# Supplementary Note: Side-Chain Changes in a Nanobody Interface with Transcription Elongation Factor SPT5

Target, transcription elongation factor SPT5 (possibly one domain of it): GSSGSSGMSRGRGRRDNELIGQTVRISQGPYKGYIGVVKDATESTARVELHSTCQTISVDRQRLTTVGSRR

Starting binder, a nanobody, numbered sequentially along the chain shown: QVQLQESGGGLVQAGGSLRLSCAASGQTSSIDAMGWFRQAPGKEREFVALIDSRIDITYYADSVQGRFTISRDNAETTVYLQMNSLKPEDTAVYYCAARDKDGADSEEGYGYWGQGTQVTVSS

Folding the sequences together gives this model.
């Protein structure tokens, strides 16, 4: 993103614009194997809307792997 | 704003079975998942099982896989843990826990806890 994250530092988890909107696969834990789009993210967590269920879940960011951002 | 009440604990012989229940009350519409943890005397609390009510999946710790089954009542926010082939090492206080939409999928993401129910497996 060109300039979307400027000015956000308020002592709560800051948004990570590089992750929001990306397609990710959950690689560990109870939701392993699900794929979805990141709808929101902080330093430690992400809200992922799952392709298969259209449900949004909160997962630890360390459990996410981005799925091929280009070809 | 969510209260959890466990029941069904007790004393059982090794190889036996026991069914735990966890009833949730209060503002339960915000609950994304419910699960079970356990703590034996002198040990750290450990994960046992969870069920996610939104997508109806279950997940188990390796130590209980194939012996324990988590389920829920669709008409109520009551969760069950069917424990089969019990072993003395399953002896612990079993806690029901719940997390809301903001809770991550780690133990720290569970914001609501019951008081615990004792399960004792004798040999």
């Amino acid at each position: 993103g060109s300039s979307g994250s400027s000015g956000m530092s308020r002592g709560r988890g800051r948004r990570d614009n590089e992750l929001i909107g990306q397609t990710v696969r959950i690689s560990q834990g109870p939701y392993k194997g699900y794929i979805g789009v990141v709808k929101d993210a902080t330093e430690s967590t992400a809200r992922v809307e799952l392709h298969s269920t259209c449900q949004t879940i909160s997962v630890d960011r360390q459990r996410l792997t981005t799925v091929g951002s280009r070809r | 704003q969510v209260q959890l009440q466990e029941s069904g604990g007790g004393l059982v012989q090794a190889g036996g079975s026991l069914r735990l229940s966890c009833a949730a009350s209060g503002q339960t519409s915000s609950i994304d998942a419910m699960g079970w943890f356990r703590q034996a005397p002198g040990k750290e609390r450990e994960f046992v099982a969870l069920i996610d009510s939104r997508i109806d999946i279950t997940y188990y710790a390796d130590s209980v896989q194939g012996r324990f089954t988590i389920s829920r009542d669709n008409a109520e926010t009551t969760v069950y843990l069917q424990m089969n082939s019990l072993k003395p090492e399953d002896t612990a206080v079993y806690y029901c826990a719940a997390r809301d939409k903001d809770g991550a999928d780690s133990e720290e993401g569970y914001g609501y806890w019951g008081q615990g129910t004792q399960v004792t497996v004798s040999s």

Every structure described here, and every gain, loss or tie in binding, is a computed estimate and not a laboratory measurement.

## CDR2: Tyr59, Asp52 and Ile57

The first step takes the starting binder as the template, meaning the best design so far, and makes one change in CDR2, Tyr59 to Phe. Compared with the template, this change produces equivalent predicted binding, and the template stays as it is. Tyr59 packs against Gly29 and Pro30 of the target, and Phe59 does the same. The likely reason is that the aromatic ring does the work here, while the hydroxyl adds little.

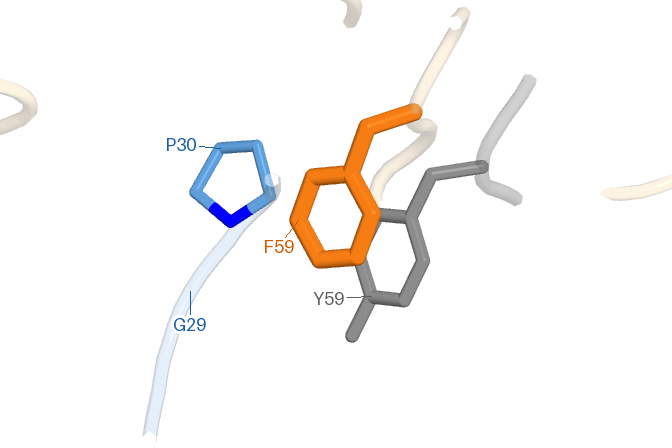
Tyr59 to Phe in the binder beside target Gly29 and Pro30, with the old side chain in gray, the new one in orange and the target's residues in blue. These views use one predicted model apiece and draw its polar contacts as dashes; the description keeps to bonds found in a majority of the models.

The second step changes Asp52 to Ile, also in CDR2. In terms of binding the target, this presumably makes the binder inferior to the template, so it is not kept. Asp52 hydrogen-bonds to the target's Tyr31 and packs against it. The model gives no reliable placement for Ile52, but an aliphatic side chain cannot form that hydrogen bond, which probably contributes to the loss.

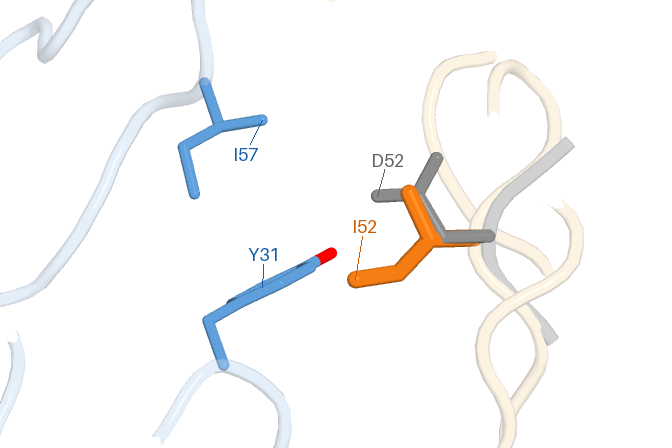
Asp52 to Ile, with the variant laid onto the earlier design's pose, near target Tyr31 and Ile57.

The third step changes the binder's Ile57 to Val. The variant is expected to equal the template in binding the target, and the template stands. Ile57 packs on Pro30 and Tyr31 of the target. No dependable contacts are available for Val57, so the tie is not explained structurally. It may simply reflect how similar the two side chains are, both branched and nonpolar.

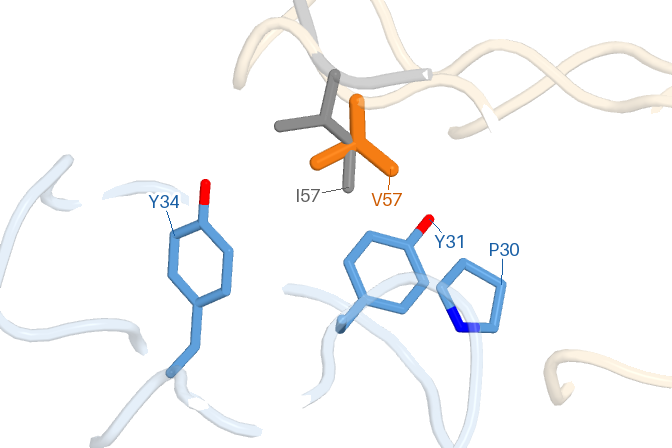
Ile57 to Val in the binder, near target Pro30, Tyr31 and Tyr34.

## CDR3 and CDR2: Asp105, Arg99 and Leu50

The next step moves to CDR3 with Asp105 to Tyr. Predicted outcome: loss of affinity, and the change is dropped. Asp105 forms a salt bridge with the target's Arg63 and packs on Tyr31, Val59 and Arg63. Its side chain also hydrogen-bonds to the backbone of Asp60, and its own backbone hydrogen-bonds to Arg63. Tyr105 has no trustworthy pose, but it carries no negative charge to pair with Arg63, a plausible cause of the loss.

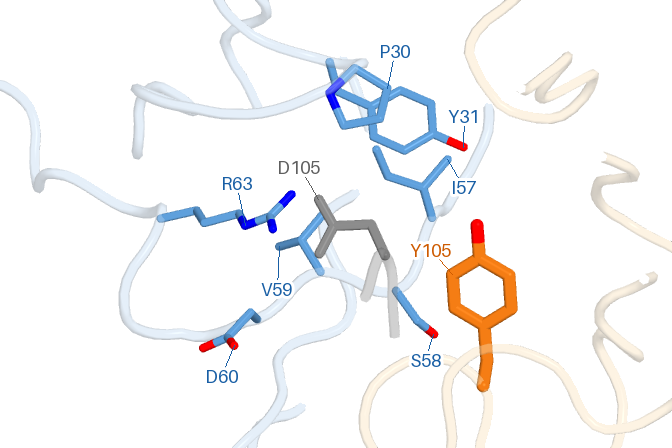
Asp105 to Tyr, laid onto the earlier design's pose, among target Pro30, Tyr31, Ile57, Ser58, Val59, Asp60 and Arg63.

The following step combines three changes: Leu50 to Phe and Ile57 to Phe in CDR2, and Asp102 to Ile in CDR3. Together, set against the template, they produce looser predicted binding, and none is kept. In the template, Leu50 packs on target Pro30, Ile57 on Pro30 and Tyr31, and Asp102 forms a salt bridge with Arg47. Ile102 cannot keep that salt bridge, but the three effects cannot be separated here, and the new side chains are not placed with confidence.

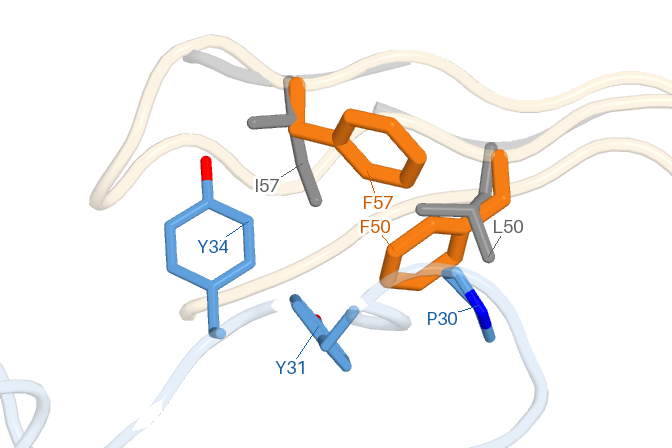
Ile57 to Phe and Leu50 to Phe, laid onto the earlier design's pose, near target Pro30, Tyr31 and Tyr34.

Arg99 to Asn in CDR3 comes next. In terms of binding the target, it presumably makes the binder inferior to the template, which is retained. Arg99 both hydrogen-bonds to and packs against the target's Tyr31. Asn99 has no reliable modelled contacts. It is polar too, but much shorter and uncharged, so it may not reach Tyr31 in the same way.

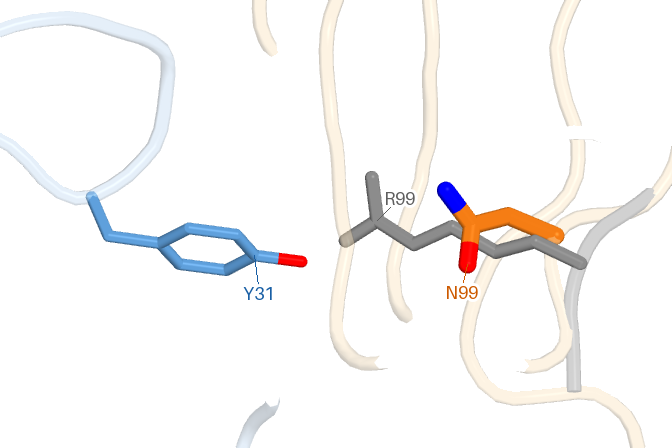
Arg99 to Asn, laid onto the earlier design's pose, near target Tyr31.

Leu50 to Phe is then tried alone. The variant is expected to fall short of the template in binding the target, and the change is rejected. Leu50 packs on the target's Pro30, while Phe50 is not confidently positioned. The bulkier, rigid ring possibly fits poorly in this spot. The result also suggests that Phe50 contributes to the loss seen with the three-way combination, without clearing the other two changes.

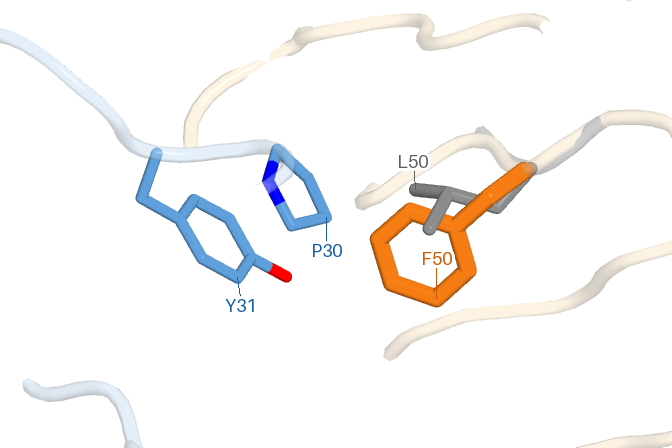
Leu50 to Phe, laid onto the earlier design's pose, near target Pro30 and Tyr31.

The next step returns to CDR3 with Asp105 to Leu. Predicted outcome: loss of affinity, with the template unchanged. The contacts at stake are again the salt bridge with Arg63, the hydrogen bonds to Asp60 and Arg63, and the packing around them. Leu105 has no dependable pose. Being nonpolar, its side chain can replace neither the charge pairing nor the hydrogen bond to the Asp60 backbone, which probably matters.

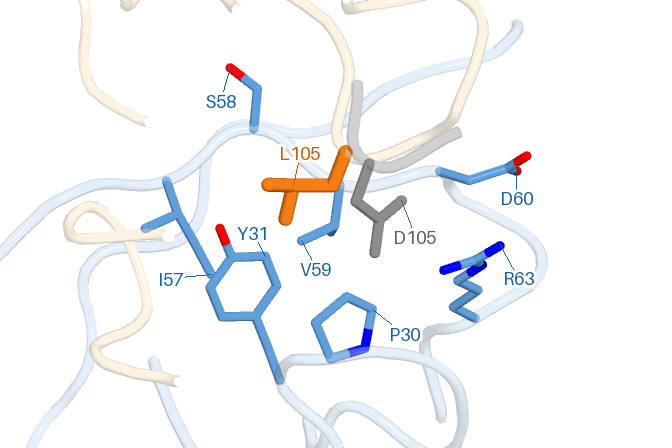
Asp105 to Leu, laid onto the earlier design's pose, among target Pro30, Tyr31, Ile57, Ser58, Val59, Asp60 and Arg63.

Asp105 to Met, compared with the template, also produces looser predicted binding, and it is set aside. Met105 is flexible and nonpolar, and the model does not settle on a position for it. Like Leu, it lacks the negative charge that Asp105 offers to the target's Arg63, so the same inference applies.

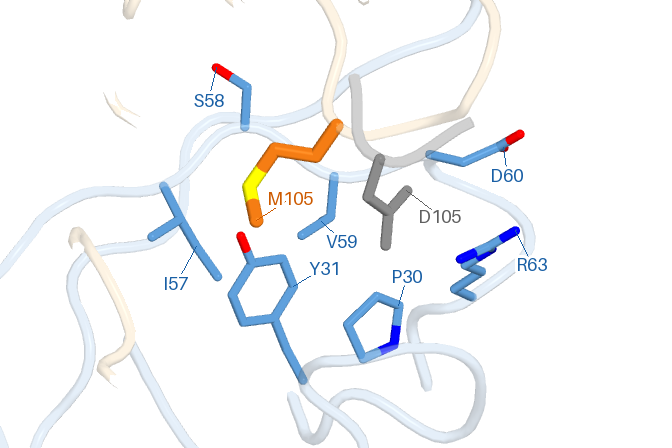
Asp105 to Met, laid onto the earlier design's pose, among target Pro30, Tyr31, Ile57, Ser58, Val59, Asp60 and Arg63.

Three neighboring CDR3 changes are then made at once: Gly103 to Thr, Ala104 to Leu and Asp105 to Glu. In terms of binding the target, they presumably make the binder inferior to the template, and all three are discarded. Gly103 has only a light contact with target Ser58, and Ala104 only glancing ones with Thr45, Ser58, Val59 and Asp60. Asp105 has the extensive contacts already described. Every change adds bulk, which may crowd this stretch, but no single one can be blamed.

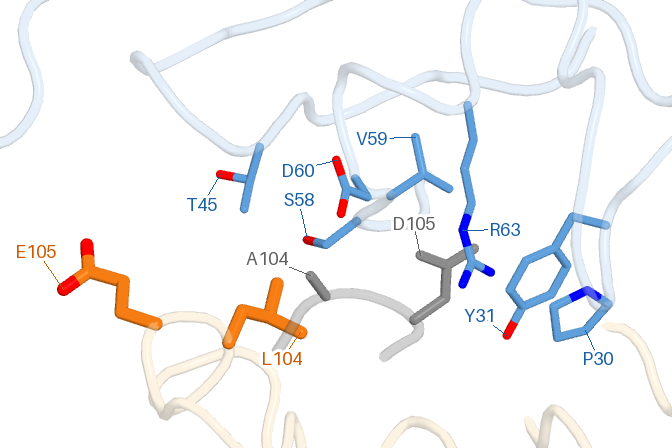
Asp105 to Glu and Ala104 to Leu, laid onto the earlier design's pose, near target Pro30, Tyr31, Thr45, Ser58, Val59, Asp60 and Arg63.

## CDR1: Asp32

The next step changes Asp32 to Glu in CDR1. The variant is expected to surpass the template in binding the target, by a large margin, and becomes the new template. Asp32 has no steady contact with the target, whereas Glu32 forms a salt bridge with Arg47. Both side chains are negative, so the extra length of Glu is the likely reason it can pair with that arginine.

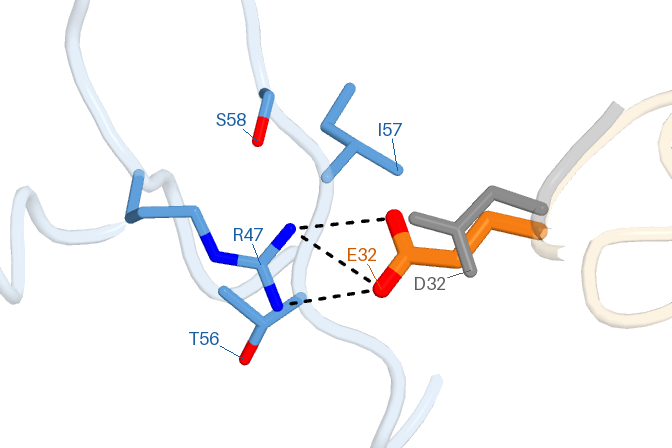
Asp32 to Glu in the binder, near target Arg47, Thr56, Ile57 and Ser58.

## CDR2 and CDR3 around Glu32

Three CDR2 changes are now made together on the Glu32 template: Leu50 to Ile, Ile55 to Thr and Ile57 to Met. Predicted outcome: a large loss of affinity, and none is adopted. Leu50 packs on target Pro30. Ile55 packs on Tyr31, Tyr34, Leu50 and Gln55 of the target, and Ile57 on Pro30, Tyr31 and Tyr34. Thr55 is smaller and more polar than Ile, which could weaken its nonpolar packing, but the combination does not show which change does the damage, and the new contacts are not modelled reliably.

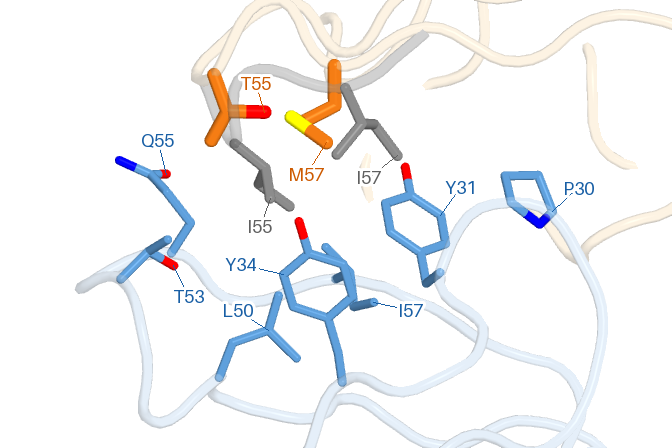
Ile55 to Thr and Ile57 to Met, laid onto the earlier design's pose, near target Pro30, Tyr31, Tyr34, Leu50, Thr53, Gln55 and Ile57.

Asp105 to Ser, measured against the template, produces much looser predicted binding, and the change is refused. Here Asp105 keeps its salt bridge with target Arg63, packs on Pro30, Tyr31, Val59 and Arg63, and contributes backbone hydrogen bonds to Ser58 and Arg63. Ser105 has no clear pose. It is small and polar but uncharged, so the lost pairing with Arg63 is again the simplest explanation.

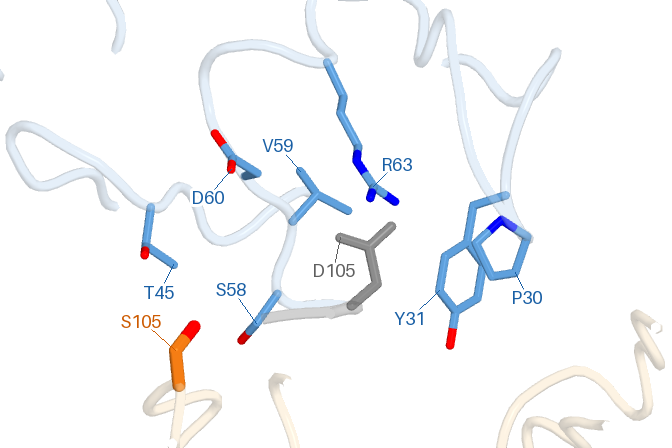
Asp105 to Ser, laid onto the earlier design's pose, among target Pro30, Tyr31, Thr45, Ser58, Val59, Asp60 and Arg63.

The next step joins Tyr59 to Phe in CDR2 with Lys101 to Arg and Ala104 to Gly in CDR3. In terms of binding the target, the set presumably makes the binder superior to the template, and all three changes are carried forward. Phe59 keeps the packing on Gly29 and Pro30. Arg101 keeps its backbone hydrogen bond to Ser58 and now packs on Arg47, despite the like charges. Gly104 touches the target more lightly than Ala104, which packs on Thr45 and Val59. Elsewhere, the binder's Ser106 gains a hydrogen bond to Asp60, while Asp105 comes close to that same negative residue. The gain belongs to the set, although Phe59 alone was neutral on the starting design.

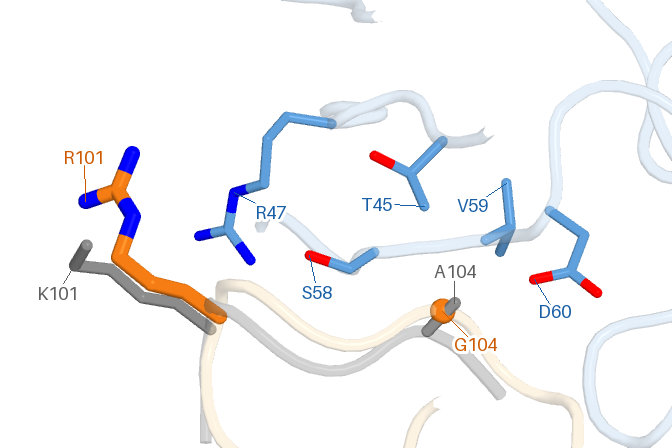
Ala104 to Gly and Lys101 to Arg in the binder, near target Thr45, Arg47, Ser58, Val59 and Asp60.

Asp105 to Glu is next tested by itself. The variant is expected to fall far short of the template in binding the target, and is not kept. Glu105 retains the salt bridge with Arg63 and the packing on Pro30. It loses the packing on Tyr31, Val59 and Arg63, along with the side-chain hydrogen bond to the Asp60 backbone. Charge alone therefore seems insufficient; the longer side chain probably does not fit as Asp does.

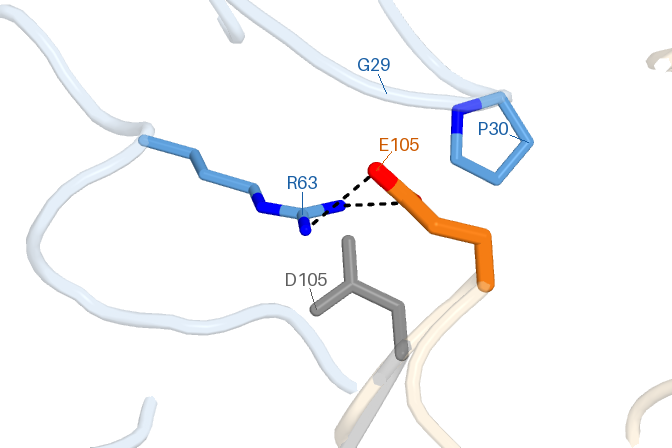
Asp105 to Glu, with the old binder laid onto the new pose, near target Gly29, Pro30 and Arg63.

Phe59 to Tyr restores the original CDR2 residue. Predicted outcome: no real change in affinity, so the template keeps Phe59. Either ring packs on the target's Gly29 and Pro30, which fits the earlier inference that the hydroxyl matters little.

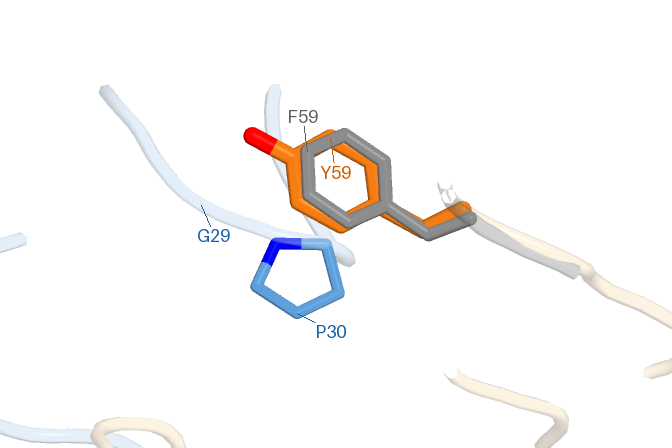
Phe59 to Tyr in the binder, near target Gly29 and Pro30.

Leu50 to Met in CDR2, compared with the template, produces tighter predicted binding, and Met50 joins the template. Both residues pack on the target's Pro30, so the listed contacts do not account for the gain. Met is longer and more flexible than Leu, which may let it settle better against this surface.

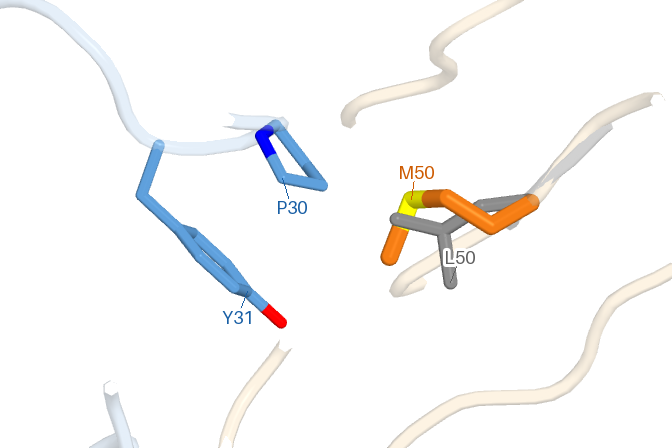
Leu50 to Met in the binder, near target Pro30 and Tyr31.

Arg54 to Asn, also in CDR2, comes next. In terms of binding the target, it presumably leaves the binder on par with the template, which is unchanged. Arg54 hydrogen-bonds to Gln55 and to the backbone of Thr56, whereas Asn54 only grazes Gln55. The binder's Ile55 and Arg99 also lose their packing on Tyr31, while Arg99 gains a hydrogen bond to the Ser58 backbone. That new bond may offset part of what is lost.

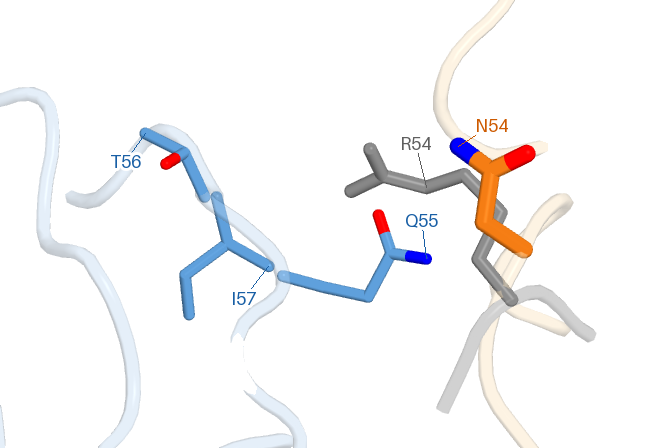
Arg54 to Asn in the binder, near target Gln55, Thr56 and Ile57.

Arg99 to Asn is then repeated on the current template. The variant is expected to fall far short of it in binding the target, and Arg99 stays. Arg99 still hydrogen-bonds to and packs on Tyr31, and Asn99 again has no confident placement. The shorter, uncharged side chain remains the likely problem.

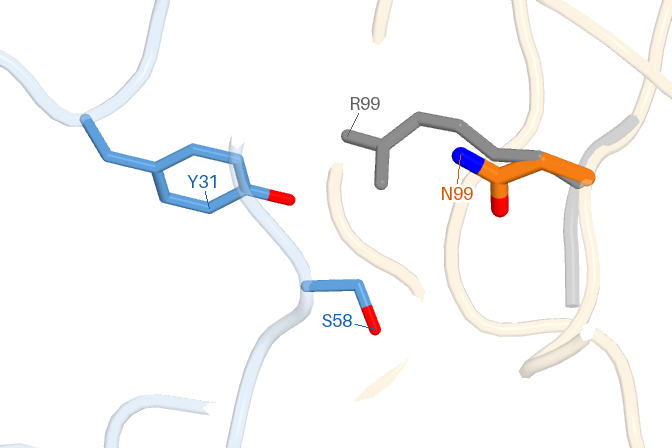
Arg99 to Asn, laid onto the earlier design's pose, near target Tyr31 and Ser58.

## The complete interface

The overall best design is the template with Glu32, Met50, Phe59, Arg101 and Gly104, predicted to bind far better than the starting binder: QVQLQESGGGLVQAGGSLRLSCAASGQTSSIEAMGWFRQAPGKEREFVAMIDSRIDITFYADSVQGRFTISRDNAETTVYLQMNSLKPEDTAVYYCAARDRDGGDSEEGYGYWGQGTQVTVSS

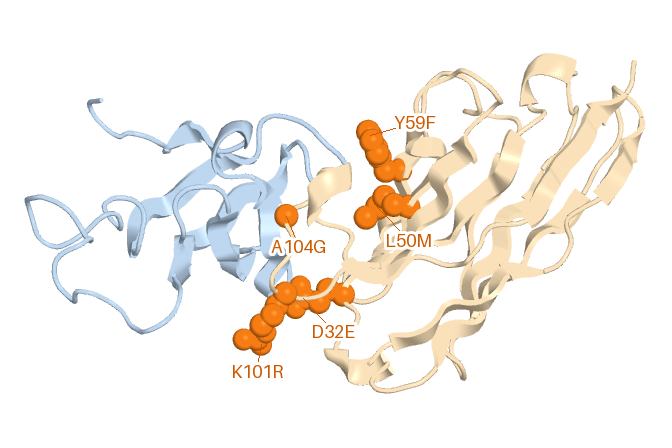
The whole final complex, with the target in pale blue, the binder in pale orange and the side chains that differ from the start as orange spheres.

## What this target wants from a binder

The predictions favor a negative side chain at two positions, each with its own length. Position 105 needs Asp, which pairs with the target's Arg63; Tyr, Leu, Met, Ser and even Glu all lose there. Position 32 favors the longer Glu, which pairs with Arg47.

Around the target's Pro30 and Tyr31, the predictions favor nonpolar packing from CDR2. Position 50 prefers Met to Leu and disfavors Phe. Position 59 accepts Phe or Tyr, and position 57 accepts Ile or Val. Ile55 packs widely, but its replacement by Thr is tested only alongside other changes, so its own importance remains uncertain. The same holds for Phe or Met at position 57.

Tyr31 also calls for polar partners. Arg99 is worth keeping, since Asn loses on both templates, and Asp52 should not become Ile. Arg54 looks more tolerant, as Asn is predicted to bind about equally well.

Arg101 and Gly104 arrive together with Phe59 in a favorable set, so their separate contributions are unknown. In this part of CDR3, the combined bulk of Thr103, Leu104 and Glu105 is best avoided, though Glu105 alone is enough to cause a large predicted loss on a later template.